The starting design was a 113-residue nanobody (VHH) set against the UPF0235 protein DCG48_13125 from Alphaproteobacteria.

Target sequence: MAGPFAPTAGGLSVRLRLTPGGRANRIEGVIPDADGGRVLKAQVTAAPEKGKANQALVKMLAKEWGIAKSGIEVVQGQTARNKTLLIRGDGAALAEAMTNWCKTKGWSFND

Starting design: DVQLVESGGGLVQPGGSLRLSCAASESSSSLNLMAWYRQGPGEQRELVAVIMNEEPLNYADSVKGRFTISRDNAKNMVYLLMSNLRPEDTAVYYCNRVDLGPWGQGTQVTVSS

Predicted complex (target, then binder):
Amino acid sequence: MAGPFAPTAGGLSVRLRLTPGGRANRIEGVIPDADGGRVLKAQVTAAPEKGKANQALVKMLAKEWGIAKSGIEVVQGQTARNKTLLIRGDGAALAEAMTNWCKTKGWSFND
Amino acid sequence: DVQLVESGGGLVQPGGSLRLSCAASESSSSLNLMAWYRQGPGEQRELVAVIMNEEPLNYADSVKGRFTISRDNAKNMVYLLMSNLRPEDTAVYYCNRVDLGPWGQGTQVTVSS
């Protein structure tokens, strides 16, 4: 898997590693994963307890990407640092937009 | 739910220009990732251009160099400037959020000699 974004029938699958209880709410970039793929790395100040970090993550991403919070769902890893999110929408358009968004940030998933 | 209204379409000769407008009923940070789509006669709706905030992110290969997507945040407007129009650009043009809200009625662009 080359990058953190994969189109699906319902939208876009996003692989992400979240650090709860950090010093700031921020999206930190794209990093390698243990399985040889890439994940989006993010940090939130919210504590890891019962959904608080996930809610802060969704809020931050929705604001960054300019999409509705209700369109972002944690579909795997609700209690884990490695998560899979689903962004509802046009999956192919979302994948291309998110890839180009990473380029504007200087984040690459290719060498 | 934000309502999007497309306007600015019309009949134009090949080589001509049009500017399409997309008005949102309210300003919101959830409207920063926007796109224009088009659907020609008997065709599926296709992506034309994508903008995040005021930065164009992508254009369909068929329109690169001829179309420009832009955004005026003060007016809460997204635009599609179409130049050097061709008959194959004839379509109903729609704006939408890339995470897909309700579709508007669209605006018809007809390029005919």
């Amino acid at each position: 898997m080359a990058g953190p974004f994969a189109p699906t029938a319902g939208g876009l699958s996003v692989r992400l590693r979240l650090t709860p209880g950090g010093r700031a709410n921020r999206i930190e970039g794209v990093i390698p994963d243990a399985d040889g793929g890439r994940v989006l790395k993010a940090q939130v100040t919210a504590a890891p307890e019962k959904g608080k970090a996930n809610q802060a993550l969704v809020k931050m991403l929705a604001k960054e990407w300019g999409i509705a919070k209700s369109g972002i769902e944690v579909v795997q890893g609700q209690t884990a640092r490695n998560k899979t999110l689903l962004i509802r929408g046009d999956g192919a358009a979302l994948a291309e937009a998110m890839t180009n968004w990473c380029k504007t940030k200087g984040w690459s998933f290719n060498d | 739910d934000v309502q999007l209204v497309e306007s600015g379409g019309g009949l134009v000769q090949p080589g001509g220009s049009l500017r399409l407008s997309c008005a949102a009923s309210e300003s919101s940070s959830s409207l920063n990732l926007m796109a224009w789509y088009r659907q020609g006669p008997g065709e599926q709706r296709e992506l034309v251009a994508v903008i995040m905030n005021e930065e164009p992110l992508n254009y369909a290969d068929s329109v690169k160099g001829r179309f420009t997507i832009s955004r005026d945040n003060a007016k809460n407007m997204v635009y599609l400037l179409m130049s050097n129009l061709r008959p194959e650009d004839t379509a109903v043009y729609y704006c939408n959020r890339v995470d897909l809200g309700p579709w508007g009625q669209g605006t018809q662009v007809t390029v005919s000699s």

All structures and outcomes described here were computed from predicted interfaces, not measured. Residues were numbered sequentially along each chain, not by an antibody scheme.

The binder's CDR1 lay along the target loop holding Gly66 and Ile67, while CDR2 met the helix bearing Glu96, Ala97, Asn100 and Trp101. CDR3 paired with the backbone of target Asp90 and reached Ile67, Ala68, Arg88, Ala93 and Leu94. From the binder's framework, Tyr37 hydrogen-bonded to target Asp90 and Leu47 rested on target Ala93. This design served as the first lead.

N58D with D99R greatly weakened predicted binding. Binder Asn58 had hydrogen-bonded to target Glu96, and binder Asp99 had engaged target Ile67 and the Ala68 backbone, but the mutant could not be placed reliably. An aspartate beside Glu96 may have been repelled, although neither change was tested alone.

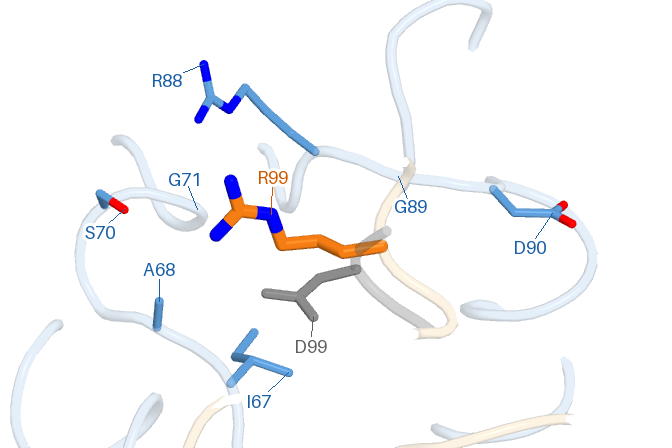
D99R near target Ile67, Ala68, Arg88 and Asp90, with the old side chain gray, the new one orange and target residues blue. Each close-up shows one of several predicted models, with close polar atoms joined by dashes; a bond that most other predictions lack is treated as absent in the text.

Against the target, L31V with L100K made for a worse binder in the prediction. Binder Leu31 had formed a backbone hydrogen bond with target Gly66, and binder Leu100 with target Arg88. Their replacements only grazed those partners, and binder Asn58 lost its packing against target Glu96. Lysine may have been poorly suited to the like charge of Arg88.

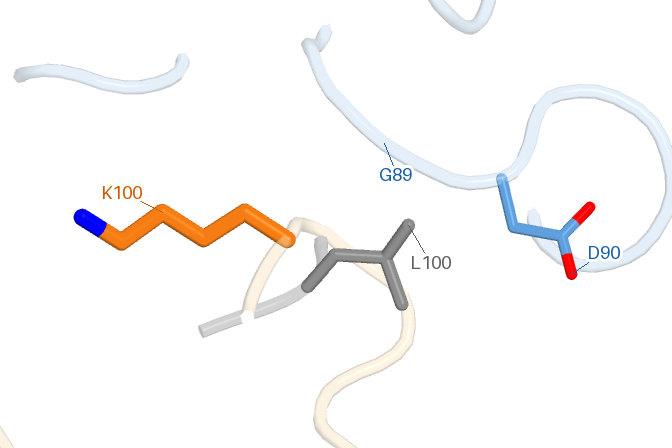
L100K beside target Gly89 and Asp90.

As for L33D, the binder was predicted to end up binding far worse. Binder Leu33 had nestled against target Ile67 and Ala97, whereas the mutant had no dependable docked arrangement. Burying a carboxylate among these nonpolar residues probably cost it hydration without supplying a partner.

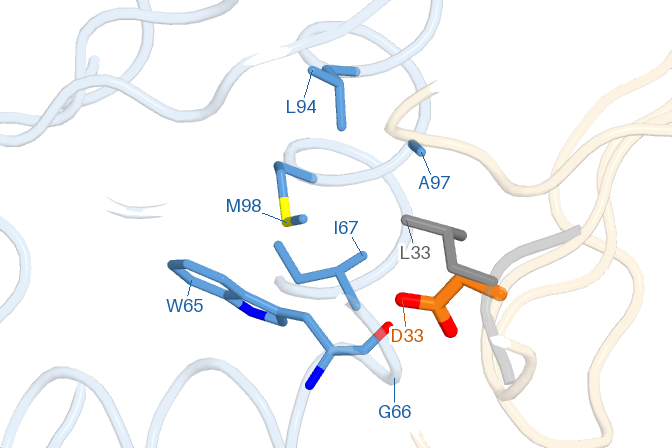
L33D laid onto the earlier design's pose, among target Trp65, Ile67, Leu94 and Ala97.

If the binder took on M52I, its engagement with the target was expected to be severely impaired. Binder Met52 had lain against target Trp101, and with isoleucine the complex became uncertain. Both side chains are hydrophobic, which suggested that the indole ring favored methionine's reach and flexibility over a shorter, β-branched shape.

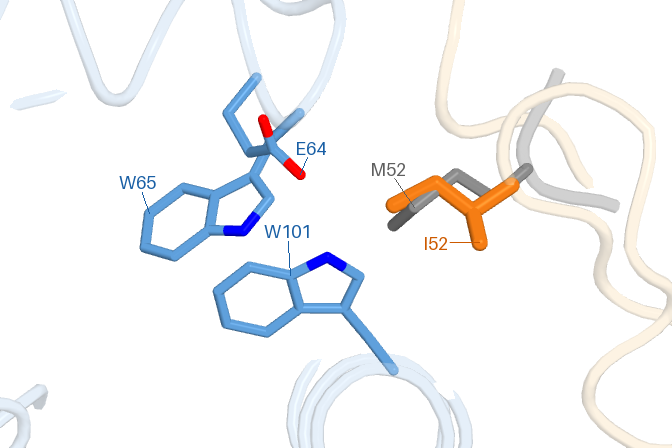
M52I near target Glu64, Trp65 and Trp101.

N58G with R97H weakened modelled binding. Glycine gave up the hydrogen bond and packing that binder Asn58 had made with target Glu96. Binder Arg97 had only brushed target Ala68, and histidine made no lasting contact, while binder Asp99 lost its hold on target Ile67 and Ala68. Either change could have been responsible.

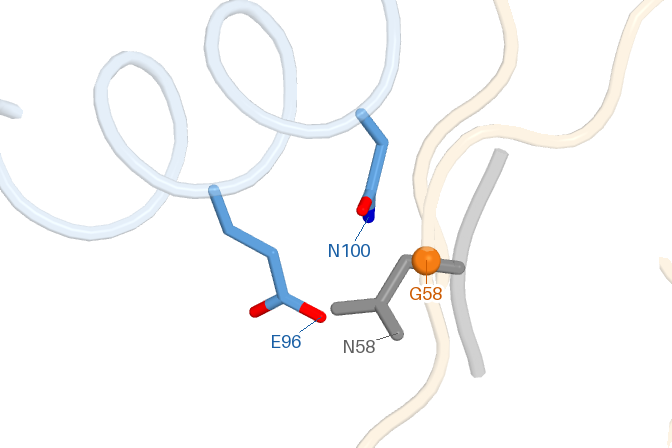
N58G beside target Glu96 and Asn100.

Against the target, S30Y with R97D made for a much worse predicted binder. Binder Ser30 had sat against target Ile67, with binder Arg97 at the fringe near target Ala68. No trustworthy pose emerged, so the effects of added bulk and charge reversal could not be separated.

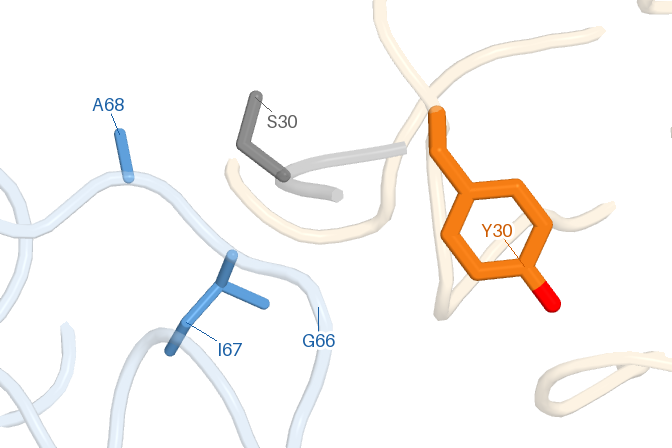
S30Y laid onto the earlier design's pose, beside target Gly66, Ile67 and Ala68.

With S30Q and L33F, the binder ended up binding worse in the model. Both positions left target Ile67: binder Gln30 moved to target Gly66, and binder Phe33 met target Trp65 while keeping Ala97. Binder Tyr37 gained packing against target Asp90, but the backbone of binder Leu57 lost its hydrogen bond to target Asn100. The larger side chains may have shifted the binder's seating.

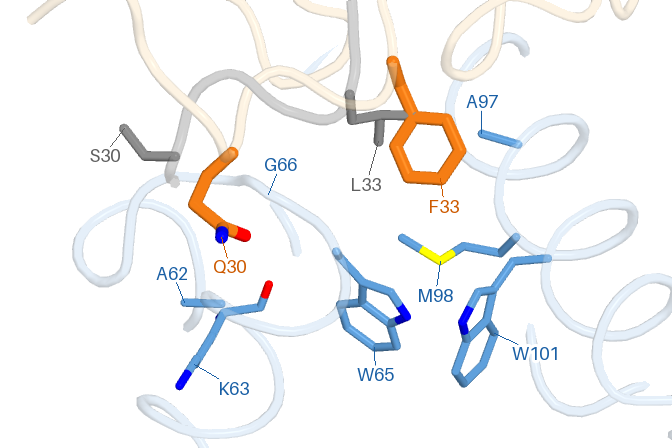
L33F and S30Q among target Trp65, Gly66, Ala97 and Trp101.

If the binder took on L31S and L57W, its engagement was predicted to be greatly impaired. Binder Leu31 had bonded through its backbone to target Gly66, and binder Leu57 had fitted against target Ala97 and Asn100. The mutant's placement was unresolved. Tryptophan was possibly too large for that helix surface, though the serine may also have mattered.

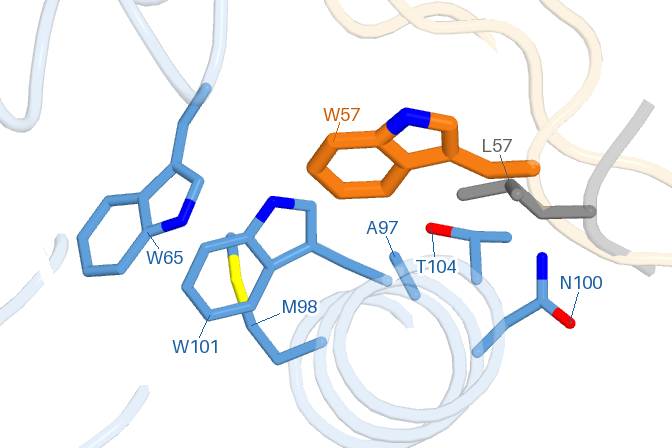
L57W near target Ala97, Asn100, Trp101 and Thr104.

L100E weakened computed binding. Binder Leu100 had covered target Gly89 and Asp90 while its backbone bonded to target Arg88, and the glutamate mutant lacked a well-defined pose. Together with the earlier lysine mutant, this suggested that a neutral side chain suited this mixed-charge loop better than either charge.

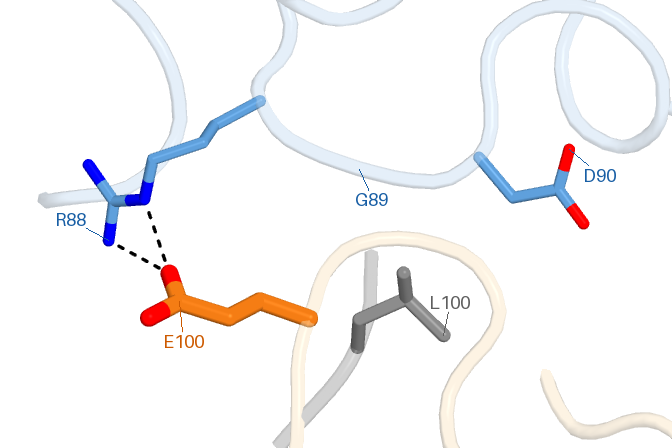
L100E beside target Arg88, Gly89 and Asp90.

Against the target, S30F with L57Y made for a far worse binder in the model. Binder Ser30 had contacted target Ile67, and binder Leu57 the target helix, but the mutant could not be docked with confidence. A second aromatic at position 57 again pointed to crowding, though again the change had a companion.

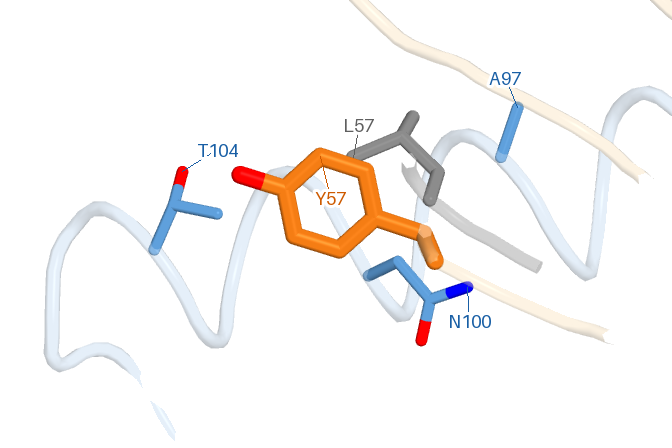
L57Y near target Ala97, Asn100 and Thr104.

As for M52I with E55V, the binder was computed to end up binding much worse. Binder Met52 had leaned on target Trp101, and binder Glu55 had scarcely reached target Thr104. The mutant's contacts were too uncertain to read. Because M52I alone had been very damaging, little could be learned about valine at position 55.

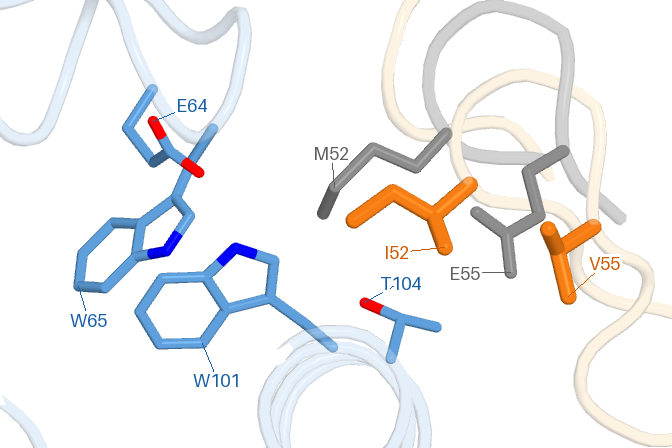
M52I and E55V near target Trp65, Trp101 and Thr104.

If the binder took on E55L and V98I, its engagement was predicted to be enhanced. Binder Leu55 settled against target Thr104, which glutamate had only skimmed, plausibly because leucine suited the threonine methyl group. Binder Ile98 kept valine's contacts with target Asp90, Ala93 and Leu94. Elsewhere, binder Leu33 gained a backbone hydrogen bond with target Gly66 and binder Leu57 reached target Trp101, while binder Asp99 lost its bond to target Ala68. This mutant became the current lead.

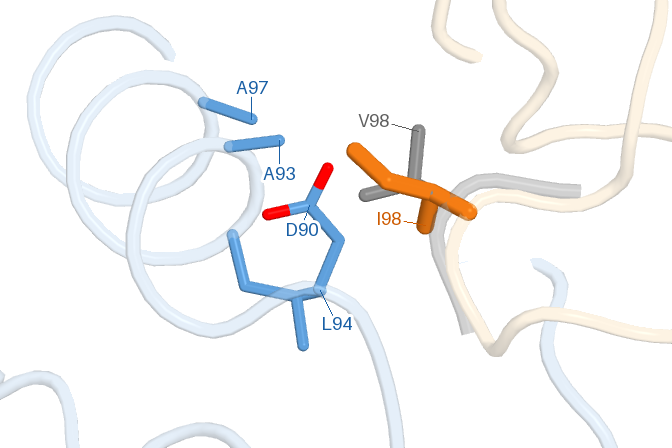
V98I among target Asp90, Ala93, Leu94 and Ala97.

L33V sharply weakened predicted binding. In the current lead, binder Leu33 had bonded to the target Gly66 backbone and pressed against Ile67, whereas the valine mutant found no reliable seat. Hydrophobicity was evidently not enough, and valine may have been too short or branched too near the backbone.

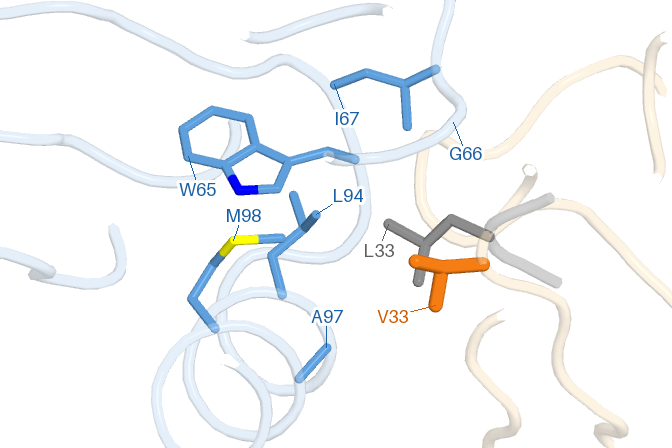
L33V among target Gly66, Ile67, Leu94 and Ala97.

Against the target, N58F made for a better predicted binder. Binder Phe58 gave up asparagine's hydrogen bond to target Glu96 but still lay against that residue. The ring probably offered a broader surface to the glutamate's aliphatic stem, making the polar bond dispensable. The change was carried into the current lead.

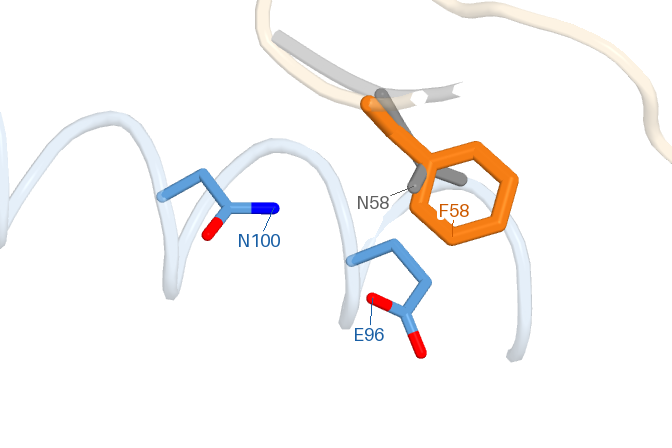
N58F beside target Glu96 and Asn100.

As for L31I, the binder was modelled as binding about as well as before. Binder Leu31 no longer had a persistent target contact in the current lead. Isoleucine reached target Ile67 and Ala68, and binder Asn32 regained its backbone bond with target Gly66. These added contacts brought no clear benefit, and the change was not kept.

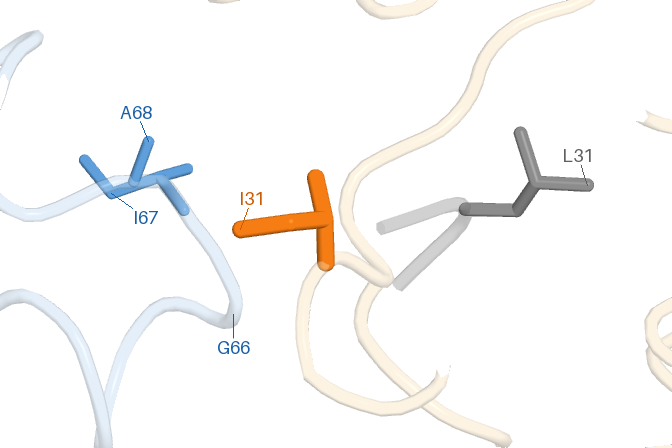
L31I beside target Gly66, Ile67 and Ala68, with the old binder laid onto the new pose.

If the binder took on D99G, its engagement was expected to be enhanced. Binder Asp99 had rested on target Ile67, whereas glycine only brushed target Gly89 and Asp90. Binder Ser30 now met target Ile67 and Ala68, and binder Asn32 bonded to the target Gly66 backbone, although binder Met52 lost contact with target Met98. Removing a charged side chain beside Ile67 may have let CDR1 settle closer. The current lead took up this change.

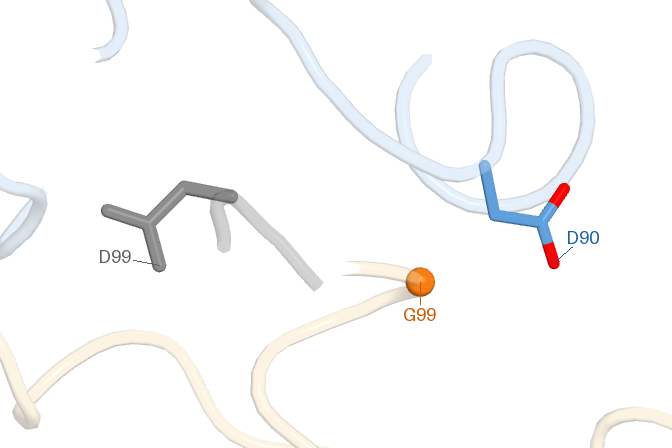
D99G near target Asp90, with the old binder laid onto the new pose.

S29H had essentially no effect on predicted binding. Binder Ser29 had hardly touched target Gly66 and Ile67, while histidine lay against target Lys63 and Gly66 and hydrogen-bonded to the Lys63 backbone. The contacts did not explain the lack of gain, and serine was retained.

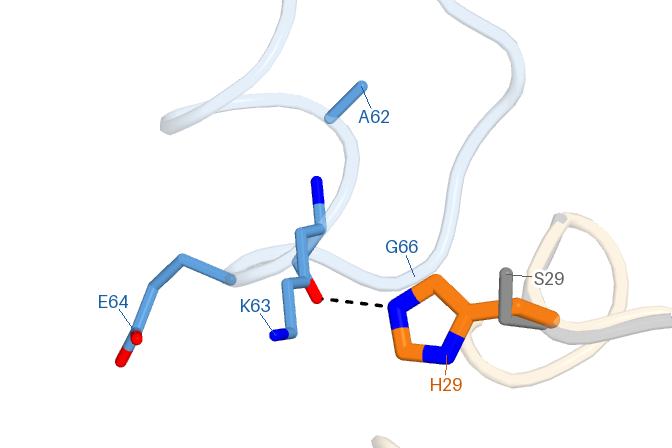
S29H near target Ala62, Lys63, Glu64 and Gly66.

Against the target, I98V made for a largely unchanged binder in the model. Valine at binder position 98 kept the backbone pairing with target Asp90 and the packing against Ala93 and Leu94. This reversion suggested that E55L had supplied most of the earlier joint gain, although the background had since changed. The current lead kept isoleucine.

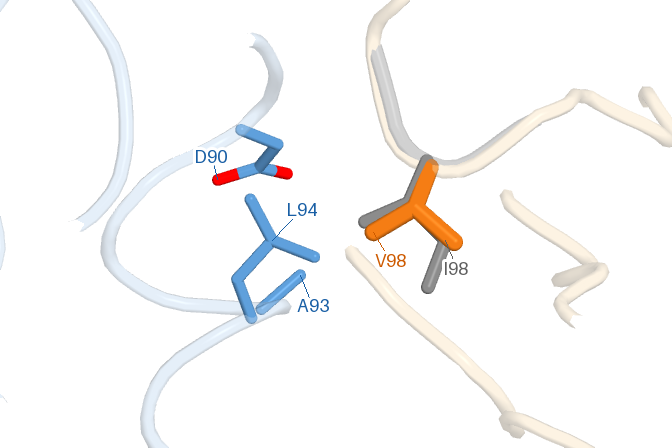
I98V beside target Asp90, Ala93 and Leu94.

With S30F and L33Q, the binder was predicted to end up binding about as well as before. Binder Phe30 made no stable contact where serine had met target Ile67 and Ala68, and binder Gln33 stayed against Ile67 without leucine's backbone bond to target Gly66. Binder Asn32 also lost its Gly66 bond, binder Ile98 left target Ala93, and binder Met52 traded target Trp101 for Met98. In apparent compensation, binder Val50 met target Ala97 and binder Asn53 bonded to the target Glu64 backbone. Glutamine, uncharged and close to leucine in size, may have fitted where the other replacements had not. Neither change was kept.

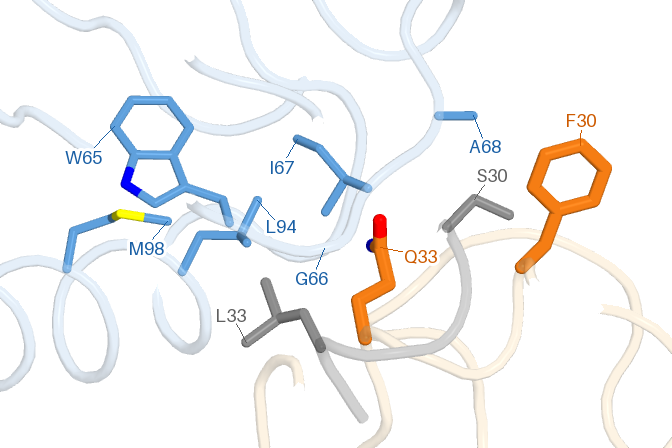
L33Q and S30F among target Gly66, Ile67, Ala68 and Met98.

The best design overall carried E55L, N58F, V98I and D99G. It was predicted to bind far better than the starting design, with a confidently modelled interface.

Final design: DVQLVESGGGLVQPGGSLRLSCAASESSSSLNLMAWYRQGPGEQRELVAVIMNELPLFYADSVKGRFTISRDNAKNMVYLLMSNLRPEDTAVYYCNRIGLGPWGQGTQVTVSS

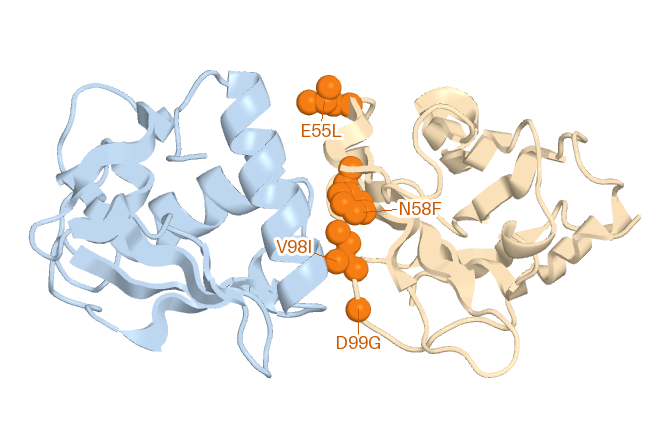
The whole final complex, with the target pale blue, the binder pale orange and side chains that differ from the start as orange spheres.

The predictions favored a binder that gripped the target's loops through backbone hydrogen bonds and covered its helix with nonpolar side chains. Binder Asn32 and Leu33 paired with target Gly66, and binder position 98, as valine or isoleucine, paired with target Asp90, supported by framework Tyr37. Along the helix, the preferred binder residues were a flexible Met52 against target Trp101, Leu55 against Thr104, Leu57 against Ala97, Asn100 and Trp101, and an aromatic Phe58 against Glu96, with framework Leu47 on target Ala93. Binder position 33 did best with an uncharged side chain of about leucine's size, position 99 with glycine and position 100 with leucine, while extra contacts from positions 29 and 31 added little. The predictions argued against aspartate or valine at 33, isoleucine at 52 and glutamate at 100. Less firmly, because these changes came only in pairs, they also disfavored phenylalanine at 33, aromatics at 57, aspartate or glycine at 58, replacement of binder Arg97, arginine at 99 and lysine at 100.